# Nanobody variants against a bacterial HEPN domain-containing protein

The binder covered a mostly helical surface of its target, a bacterial HEPN domain-containing protein. The end of a helix near the N-terminus and the loop after it lay beside a long C-terminal helix, forming a patch of nonpolar side chains bordered by arginines and acidic residues. All structures and binding outcomes here were computed, and none was measured in an experiment.

Target sequence: MTPEATGYLDKARRCLAFARTNLDVGLGNDAGRNAYLAAFHAAQALIFERTGRVAKSHHGVHAEFNRLAQDEARLDTGCRRFLAQSYNLKAVADYEIGADSEIPLDRAAMAVTGAGRFVERLAEALGINPA

Starting nanobody (VHH) sequence: EVQLVESGGGVVQPGGSLRLSCAASGFTLSNYLMYWYRQAAGIERELIASIVKAGVTSYADSVKGRFTISRDNSENTMYLQMNSLRAEDTGLYYCVKWVDSPYPSWDEVFVWGQGTLVTVSS

Computed backbone of the complex, before any changes:
């Protein structure tokens, strides 16, 4: 695996660790945001390893990931859907204002668990031993 | 091995109070994000209260100001104090534990208790 793809995967794992800490202290919006970023950077790792390039926008990463995931036998339907699902949750966290806009902690916990699965499945697809 | 046993449900008049208990075994309750859910007949389960590892609590708008989640770590037990009960609070109340494992099935993010029935009727 290239150093660049390793770097994106390391960033994904750091975001996942932040997301878990956010849940421990009740920060649902931050947990949802960091869960998405973990998936986003894991998708960037796959894109770079497969193409030698990386998309920098959310749209670009989603488009390239969806295209590449069709050829990844190790990525099931849940993994392929997760990037878009977690982005929708992040959009709520980023654009809602006020106390009532906080992501429910069960939705945040689902996103964090899903992000953990997503990162591990992409690491496996890249041939990296689980940490 | 992990078990969640709810108790304290019953029949109560509108405006009344109940206290639900969730006895946990097989894990240390205070190390995990824990929830109360409820389910009225014919509708999907609703998250009503949560307590995180650090002890911060949160509530659904429908129960804010009336319900209080708490825990007693020495008894490994979580509680739901329900005050000013309304007819719409009628339902089956579940204690729920978050499972944070990288490899559970996509459907198994939570462990559920059996539920305890609360009926609010005049």
């Amino acid at each position: 695996m290239t150093p660049e793809a390793t770097g994106y995967l390391d960033k994904a794992r750091r975001c996942l660790a932040f997301a878990r800490t956010n849940l421990d202290v009740g920060l649902g919006n931050d947990a949802g945001r960091n869960a998405y970023l973990a998936a986003f950077h894991a998708a960037q790792a796959l894109i770079f390893e497969r193409t030698g390039r990386v998309a920098k926008s959310h749209h670009g990463v989603h488009a390239e990931f969806n295209r590449l995931a069709q050829d990844e036998a190790r990525l099931d339907t849940g993994c392929r859907r997760f990037l878009a699902q977690s982005y929708n949750l992040k959009a709520v966290a980023d654009y809602e204002i006020g106390a009532d806009s906080e992501i429910p902690l069960d939705r945040a916990a689902m996103a964090v668990t899903g992000a953990g699965r997503f990162v591990e499945r992409l690491a496996e697809a890249l041939g990296i031993n689980p940490a | 091995e992990v078990q969640l046993v709810e108790s304290g449900g019953g029949v109560v008049q509108p405006g009344g109070s109940l206290r639900l208990s969730c006895a946990a075994s097989g894990f240390t309750l205070s190390n995990y994000l824990m929830y109360w859910y409820r389910q009225a007949a014919g509708i999907e389960r609703e998250l009503i209260a949560s307590i995180v590892k650090a002890g911060v609590t949160s509530y659904a708008d429908s129960v804010k100001g009336r319900f209080t989640i708490s825990r007693d770590n020495s008894e490994n037990t979580m509680y739901l104090q329900m005050n000013s009960l309304r007819a719409e609070d009628t339902g089956l109340y579940y204690c729920v534990k978050w499972v944070d494992s990288p490899y559970p099935s996509w459907d198994e993010v939570f462990v559920w208790g059996q539920g305890t029935l609360v009926t609010v009727s005049s």

Residues are numbered sequentially along each chain, not by an antibody scheme. In the starting model, the binder's CDR3 loop ran along the target's C-terminal helix and also reached target Arg20 and Leu23. CDR2 covered target Asp24 to Gly26, while CDR1 and nearby framework residues met target Leu105 and Asp106. A script chose the mutations, all in the binder, and each round was built on and compared with the current lead, the best design up to that point.

## Round 1: p.Pro104Val

With p.Pro104Val, predicted binding was greatly improved, and the variant became the current lead. The CDR3 proline had rested against target Arg117 and hydrogen-bonded to it through the backbone; valine kept only the bond. Binder Pro102 gained a backbone hydrogen bond to target Arg121, and binder Asp61 no longer sat near the like charge of target Asp100. Hydrogen bonds from binder Tyr103 to target Glu124 and from binder Ser105 to target Arg117 disappeared. Removing the proline ring may have let the loop settle better along the helix.

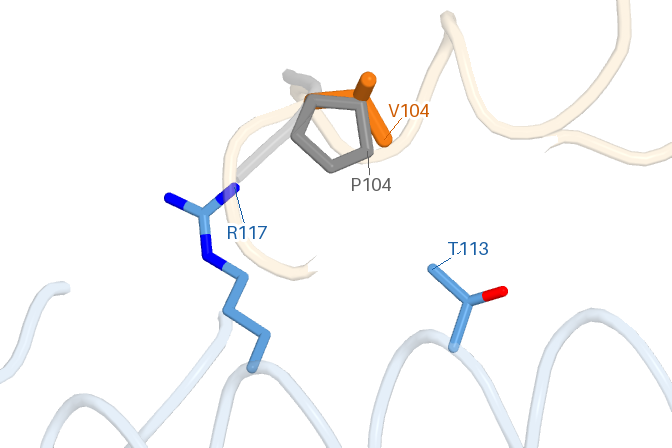
The p.Pro104Val site, with the old side chain in gray, the new one in orange, and target Thr113 and Arg117 in blue. Each close-up shows one of several predicted models, with close polar atoms joined by dashes; the text counts only contacts that most of the models share.

## Round 2: p.Val99Thr

The mutation p.Val99Thr was predicted to be tolerated, without displacing the current lead. The backbone of Val99 in CDR3 had hydrogen-bonded to target Thr113, which the similarly sized threonine only grazed. Small shifts elsewhere, including new packing of binder Pro102 on target Arg117, may have offset that loss.

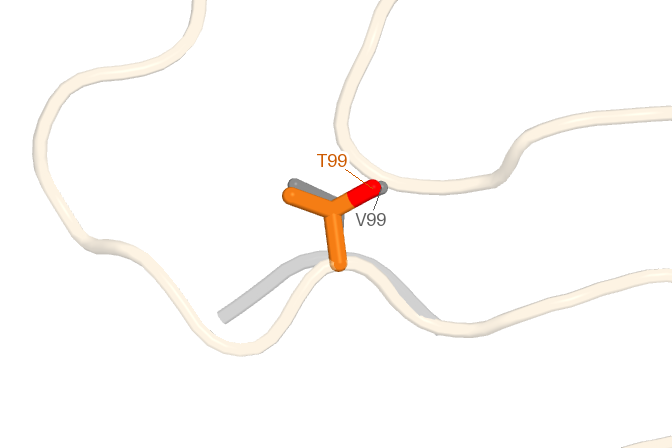
Close-up of p.Val99Thr, with no target residue near enough to be drawn.

## Round 3: p.Ser50Phe

The p.Ser50Phe mutation was computed to be highly unfavorable and was dropped. Ser50 in CDR2 had been in faint contact with target Leu105, and the phenylalanine variant could not be placed reliably on the target. A plausible reading is that there was too little room for an aromatic ring.

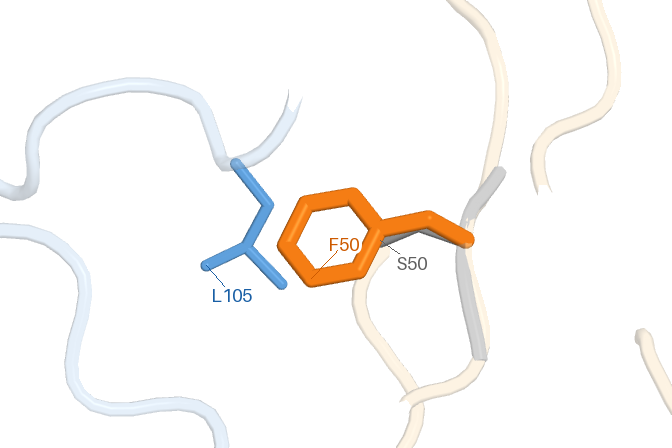
The p.Ser50Phe variant laid onto the earlier design's pose, beside target Leu105.

## Round 4: p.Tyr35Lys + p.Asp100Ser

Together, p.Tyr35Lys + p.Asp100Ser made the modelled interaction much weaker, and neither was kept. Binder Tyr35 in CDR1 had lain against target Leu105 and Asp106, hydrogen-bonding to the leucine's backbone, while binder Asp100 in CDR3 had formed a salt bridge with target Arg20. The variant had no dependable binding geometry, and either mutation could have been responsible.

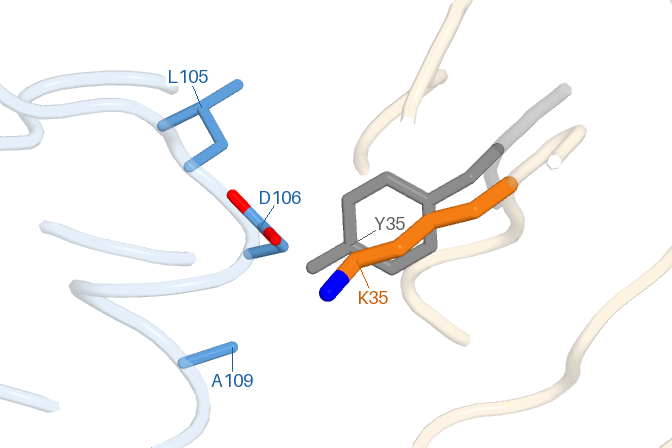
Close-up of p.Tyr35Lys with target Leu105, Asp106 and Ala109.

## Round 5: p.Trp98Leu

Predicted binding was sharply reduced by p.Trp98Leu, so the current lead stood. Trp98 in CDR3 had contacted target Leu23, Ala109 and Val112, with hydrogen bonds to target Thr113 and the Ala109 backbone. Leucine retained only the packing on Ala109. Binder Leu33 picked up target Leu23, but binder Val99 lost its bond to Thr113 and binder Asp100 its salt bridge. The site appeared to need a side chain that could span both helices and offer a polar group.

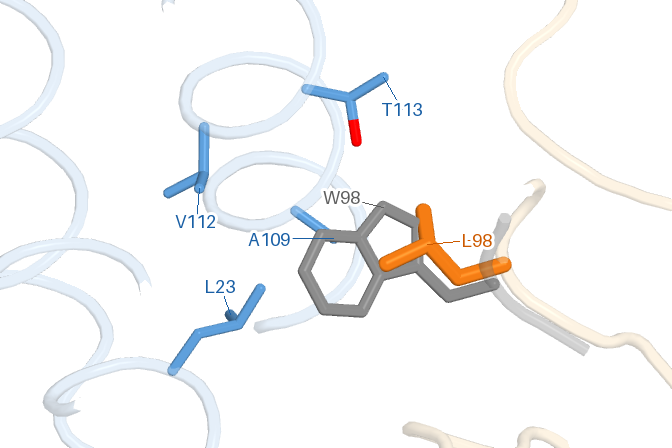
The p.Trp98Leu site among target Leu23, Ala109, Val112 and Thr113.

## Round 6: p.Tyr35Arg + p.Val52Leu

The pair p.Tyr35Arg + p.Val52Leu was predicted to be severely damaging and was discarded. Binder Tyr35 had covered target Leu105 and Asp106, and Val52 in CDR2 had fitted against target Asp24, Val25 and Gly26. No trustworthy complex emerged. As in round 4, a long cationic side chain at position 35 accompanied the loss, but a second mutation again obscured the cause.

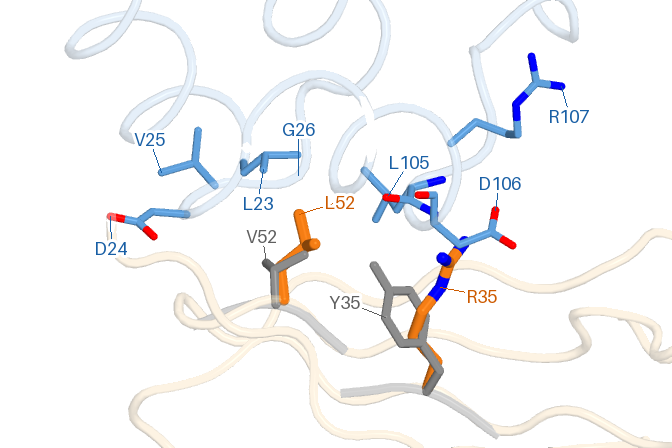
The p.Tyr35Arg + p.Val52Leu variant overlaid on the earlier pose, with target Leu23 to Gly26 and Leu105 to Arg107.

## Round 7: p.Trp98Tyr + p.Tyr103Pro

The modelled interaction got weaker with p.Trp98Tyr + p.Tyr103Pro, and the pair was not carried forward. Binder Tyr98 packed against target Leu23, Ala109 and Thr113 and kept the Thr113 hydrogen bond, but lacked tryptophan's Val112 contact and Ala109 bond. In CDR3, Tyr103 had only brushed target Glu120, whereas Pro103 made a backbone hydrogen bond to target Arg117. Binder Pro102 and Val104 lost their backbone bonds to the target, suggesting a reshaped loop, although this round alone could not separate the mutations.

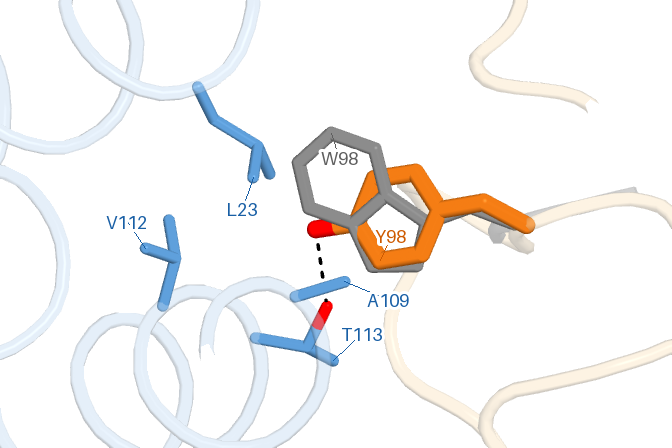
Close-up of p.Trp98Tyr with target Leu23, Ala109, Val112 and Thr113.

## Round 8: p.Trp98Tyr + p.Ser105Asp

Predicted binding was essentially unchanged by p.Trp98Tyr + p.Ser105Asp, leaving the current lead in place. This time binder Tyr98 preserved the hydrogen bonds to both target Ala109 and Thr113. Position 105 in CDR3 hardly reached target Arg117 as either serine or aspartate, so the added charge produced no salt bridge. Binder Pro102 lost its backbone bond to target Arg121.

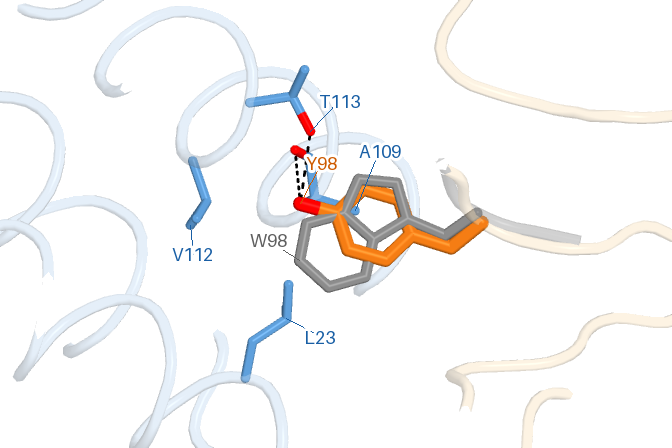
Target Leu23, Ala109, Val112 and Thr113 around p.Trp98Tyr.

## Round 9: p.Val104Asp

The mutation p.Val104Asp was computed to be unfavorable, and valine stayed. Aspartate kept the backbone hydrogen bond to target Arg117 without forming a salt bridge, and the backbones of binder Ser101, Ser105 and Glu108 gained bonds to the same arginine. These contacts did not explain the decline.

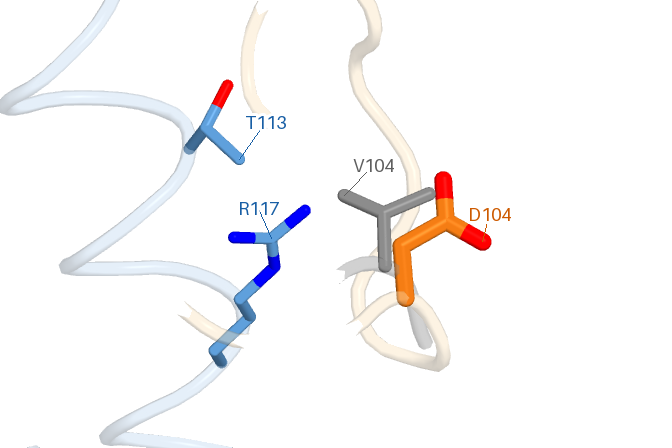
The p.Val104Asp site beside target Thr113 and Arg117.

## Round 10: p.Lys53Arg + p.Pro102Gly

Combining p.Lys53Arg + p.Pro102Gly reduced predicted binding, so both were set aside. In CDR2, arginine kept lysine's contact with target Asp24 and added a salt bridge. In CDR3, glycine gave up proline's packing on target Glu120 and its backbone bond to target Arg121, merely skimming Arg117. Binder Asp61 also returned to the vicinity of target Asp100. A looser CDR3 may have outweighed the new charge pair, though neither mutation was tried alone.

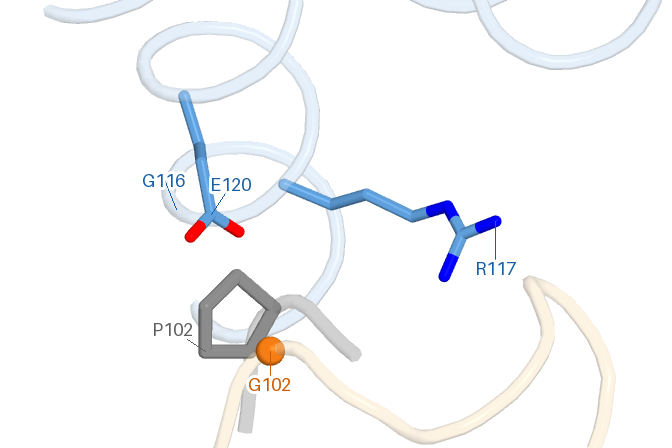
Close-up of p.Pro102Gly with target Gly116, Arg117 and Glu120.

## Round 11: p.Trp98Tyr

On its own, p.Trp98Tyr was predicted to be advantageous, and it entered the current lead. Tyrosine gave up target Val112 but still contacted target Leu23 and Ala109 and hydrogen-bonded to Thr113 and the Ala109 backbone. Binder Pro102 gained packing on target Arg117, binder Trp106 exchanged target Gly78 and Phe82 for Met110, and binder Val99 lost its bond to Thr113.

The smaller polar aromatic may have fitted the site more comfortably. By comparison, p.Tyr103Pro and p.Ser105Asp appeared to have cancelled this benefit in rounds 7 and 8, the proline at greater cost.

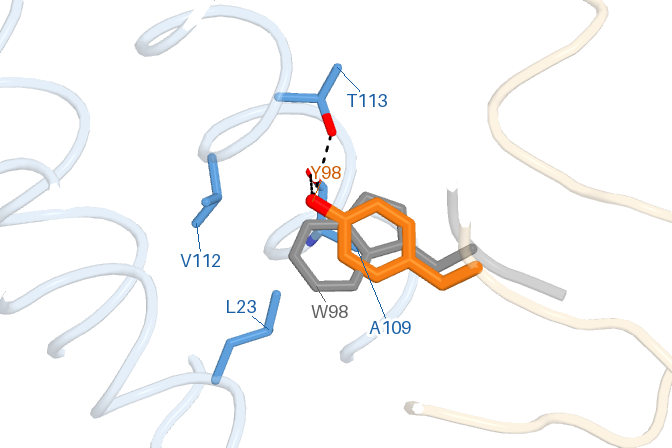
The p.Trp98Tyr site facing target Leu23, Ala109, Val112 and Thr113.

## Round 12: p.Ala54Arg + p.Tyr98Trp

With p.Ala54Arg + p.Tyr98Trp, the modelled interaction became weaker, and the current lead was retained. Arg54 in CDR2 preserved alanine's backbone hydrogen bond with target Asp24 and its contact with Val25, adding packing on Asp24. Binder Trp98 regained target Val112, and the bond from binder Val99 to target Thr113 returned. Undoing round 11 could account for the result, leaving the arginine's own effect uncertain.

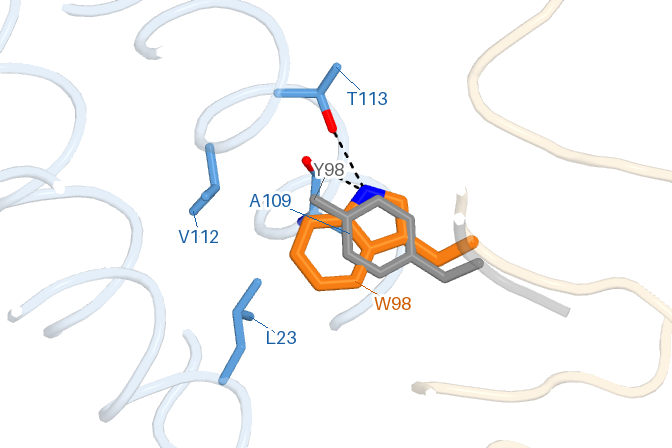
Close-up of p.Tyr98Trp with target Leu23, Ala109, Val112 and Thr113.

## Round 13: p.Tyr98Lys + p.Tyr103Gly

The combination p.Tyr98Lys + p.Tyr103Gly was computed to be strongly unfavorable and went no further. Binder Tyr98 had engaged target Leu23, Ala109 and Thr113, and in the current lead binder Tyr103 hydrogen-bonded to target Glu120. The variant's placement was too uncertain to assign contacts. A charge in the largely nonpolar site could have been costly, as could the flexibility of glycine.

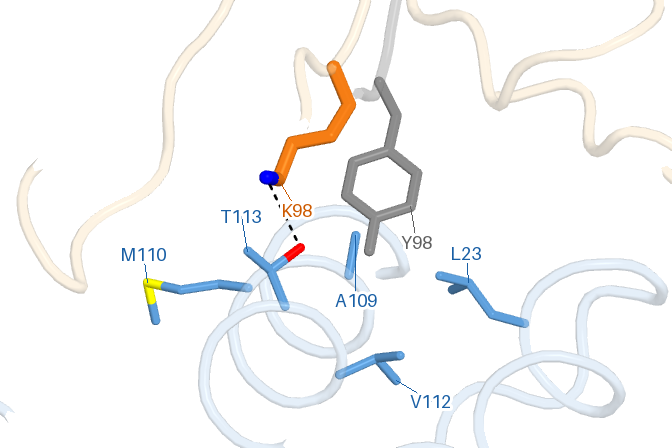
The p.Tyr98Lys site with target Leu23, Ala109, Met110, Val112 and Thr113.

## Round 14: p.Tyr35Asn + p.Trp106Glu

The modelled interaction got stronger with p.Tyr35Asn + p.Trp106Glu, and both joined the current lead. Binder Asn35 lost tyrosine's hold on target Leu105 and only lightly met target Asp106. In CDR3, Glu106 kept tryptophan's contact with target Met110 but not those with Gly114 and Arg117. Binder Val99 recovered its backbone bond to target Thr113, while binder Pro102 stopped packing on Arg117.

The sparser contacts offered no clear explanation, and neither mutation could be credited separately. Glutamate might have suited the positive charge around target Arg117, but no salt bridge appeared.

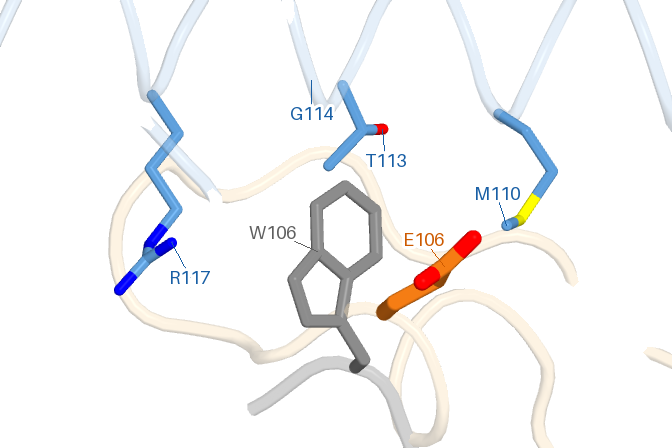
Close-up of p.Trp106Glu with target Met110, Thr113, Gly114 and Arg117.

## Round 15: p.Asp100Gln

The single mutation p.Asp100Gln was predicted to be very damaging, so aspartate remained. Neutral glutamine could not reproduce the salt bridge from binder Asp100 to target Arg20, and the variant had no convincing position on the target. This suggested that the charge pair was an anchor, consistent with round 4.

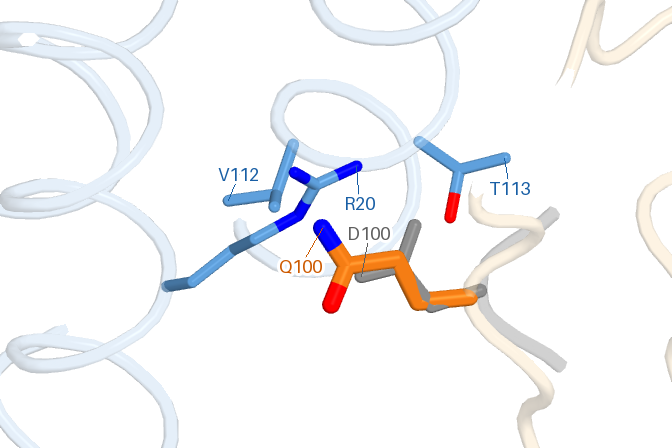
The p.Asp100Gln variant superimposed on the earlier pose, with target Arg20, Val112 and Thr113.

## Round 16: p.Val52Thr

After p.Val52Thr, predicted binding was about unchanged, and the current lead kept valine. Threonine traded packing against target Asp24, Val25 and Gly26 for a hydrogen bond to the Asp24 backbone. Binder Val56 gained contact with target Val25, and binder Val99 lost its bond to target Thr113. Either small branched side chain seemed to suit this helix end.

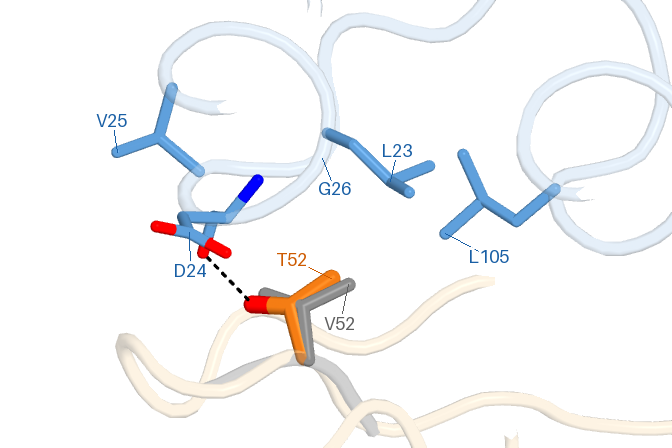
The p.Val52Thr site with target Leu23 to Gly26 and Leu105.

## Round 17: p.Asp100Trp + p.Pro102His

Predicted binding was greatly reduced by p.Asp100Trp + p.Pro102His, and neither was adopted. The mutations removed the binder's acidic partner for target Arg20 and the proline that had met target Glu120 and Arg121. No reliable arrangement of the complex was found. Given round 15, losing the aspartate may have been enough, so the effect of histidine remained unknown.

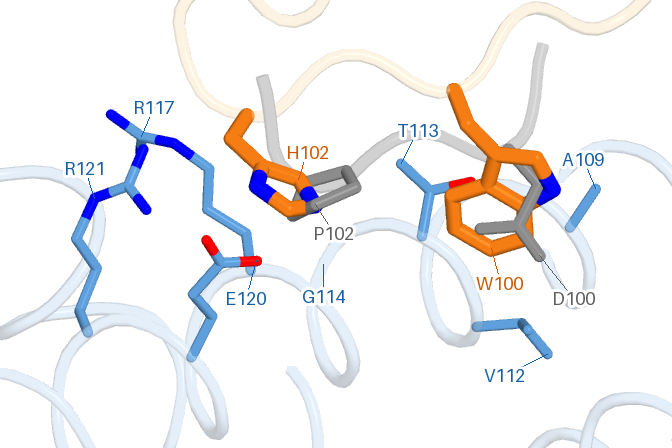
The p.Asp100Trp + p.Pro102His variant laid onto the earlier pose, with target residues including Thr113, Arg117, Glu120 and Arg121.

## The final design

The best design overall came from round 14 and carried p.Tyr35Asn + p.Trp98Tyr + p.Pro104Val + p.Trp106Glu. Its predicted binding was greatly improved over the start, and its interface was modelled with confidence.

Final sequence: EVQLVESGGGVVQPGGSLRLSCAASGFTLSNYLMNWYRQAAGIERELIASIVKAGVTSYADSVKGRFTISRDNSENTMYLQMNSLRAEDTGLYYCVKYVDSPYVSEDEVFVWGQGTLVTVSS

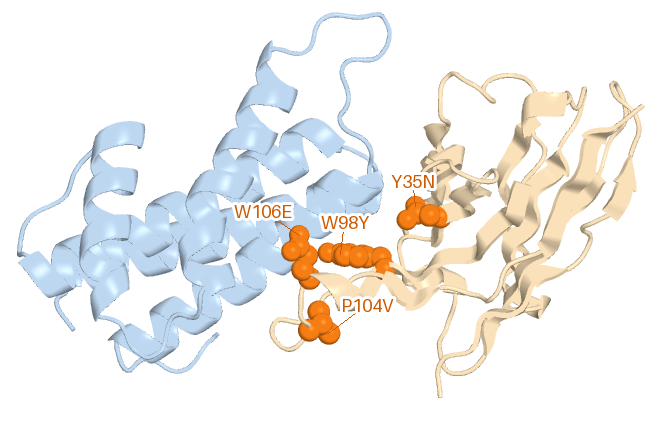
The whole final complex, with the target in pale blue, the binder in pale orange and the side chains that differ from the start as orange spheres.

## What this target wants from a binder

The predictions favored an interface centred on binder positions 98 and 100. Position 98 needed an aromatic side chain able to hydrogen-bond, lying against target Leu23, Ala109 and Thr113, with tyrosine ahead of tryptophan. Position 100 needed aspartate opposite target Arg20. Further along CDR3, valine was preferred to proline or aspartate at 104, and proline at 102 was supported less directly, having been replaced only in paired mutations.

Around this core, binder Leu33 and Ser50 met target Leu105, binder Tyr37 and Leu47 met target Asp106, and binder Val109 and Phe110 covered target Met110; of these, only Ser50 was varied. Binder position 52 accepted valine or threonine, and Asn35 with Glu106 was favored as a pair.

The predictions argued against phenylalanine at binder position 50, leucine at 98, loss of the acid at 100 and, alongside Tyr98, proline at 103 or aspartate at 105. Long cationic side chains at 35 or 98 and glycine at 102 or 103 also looked best avoided, although each was seen only together with another mutation.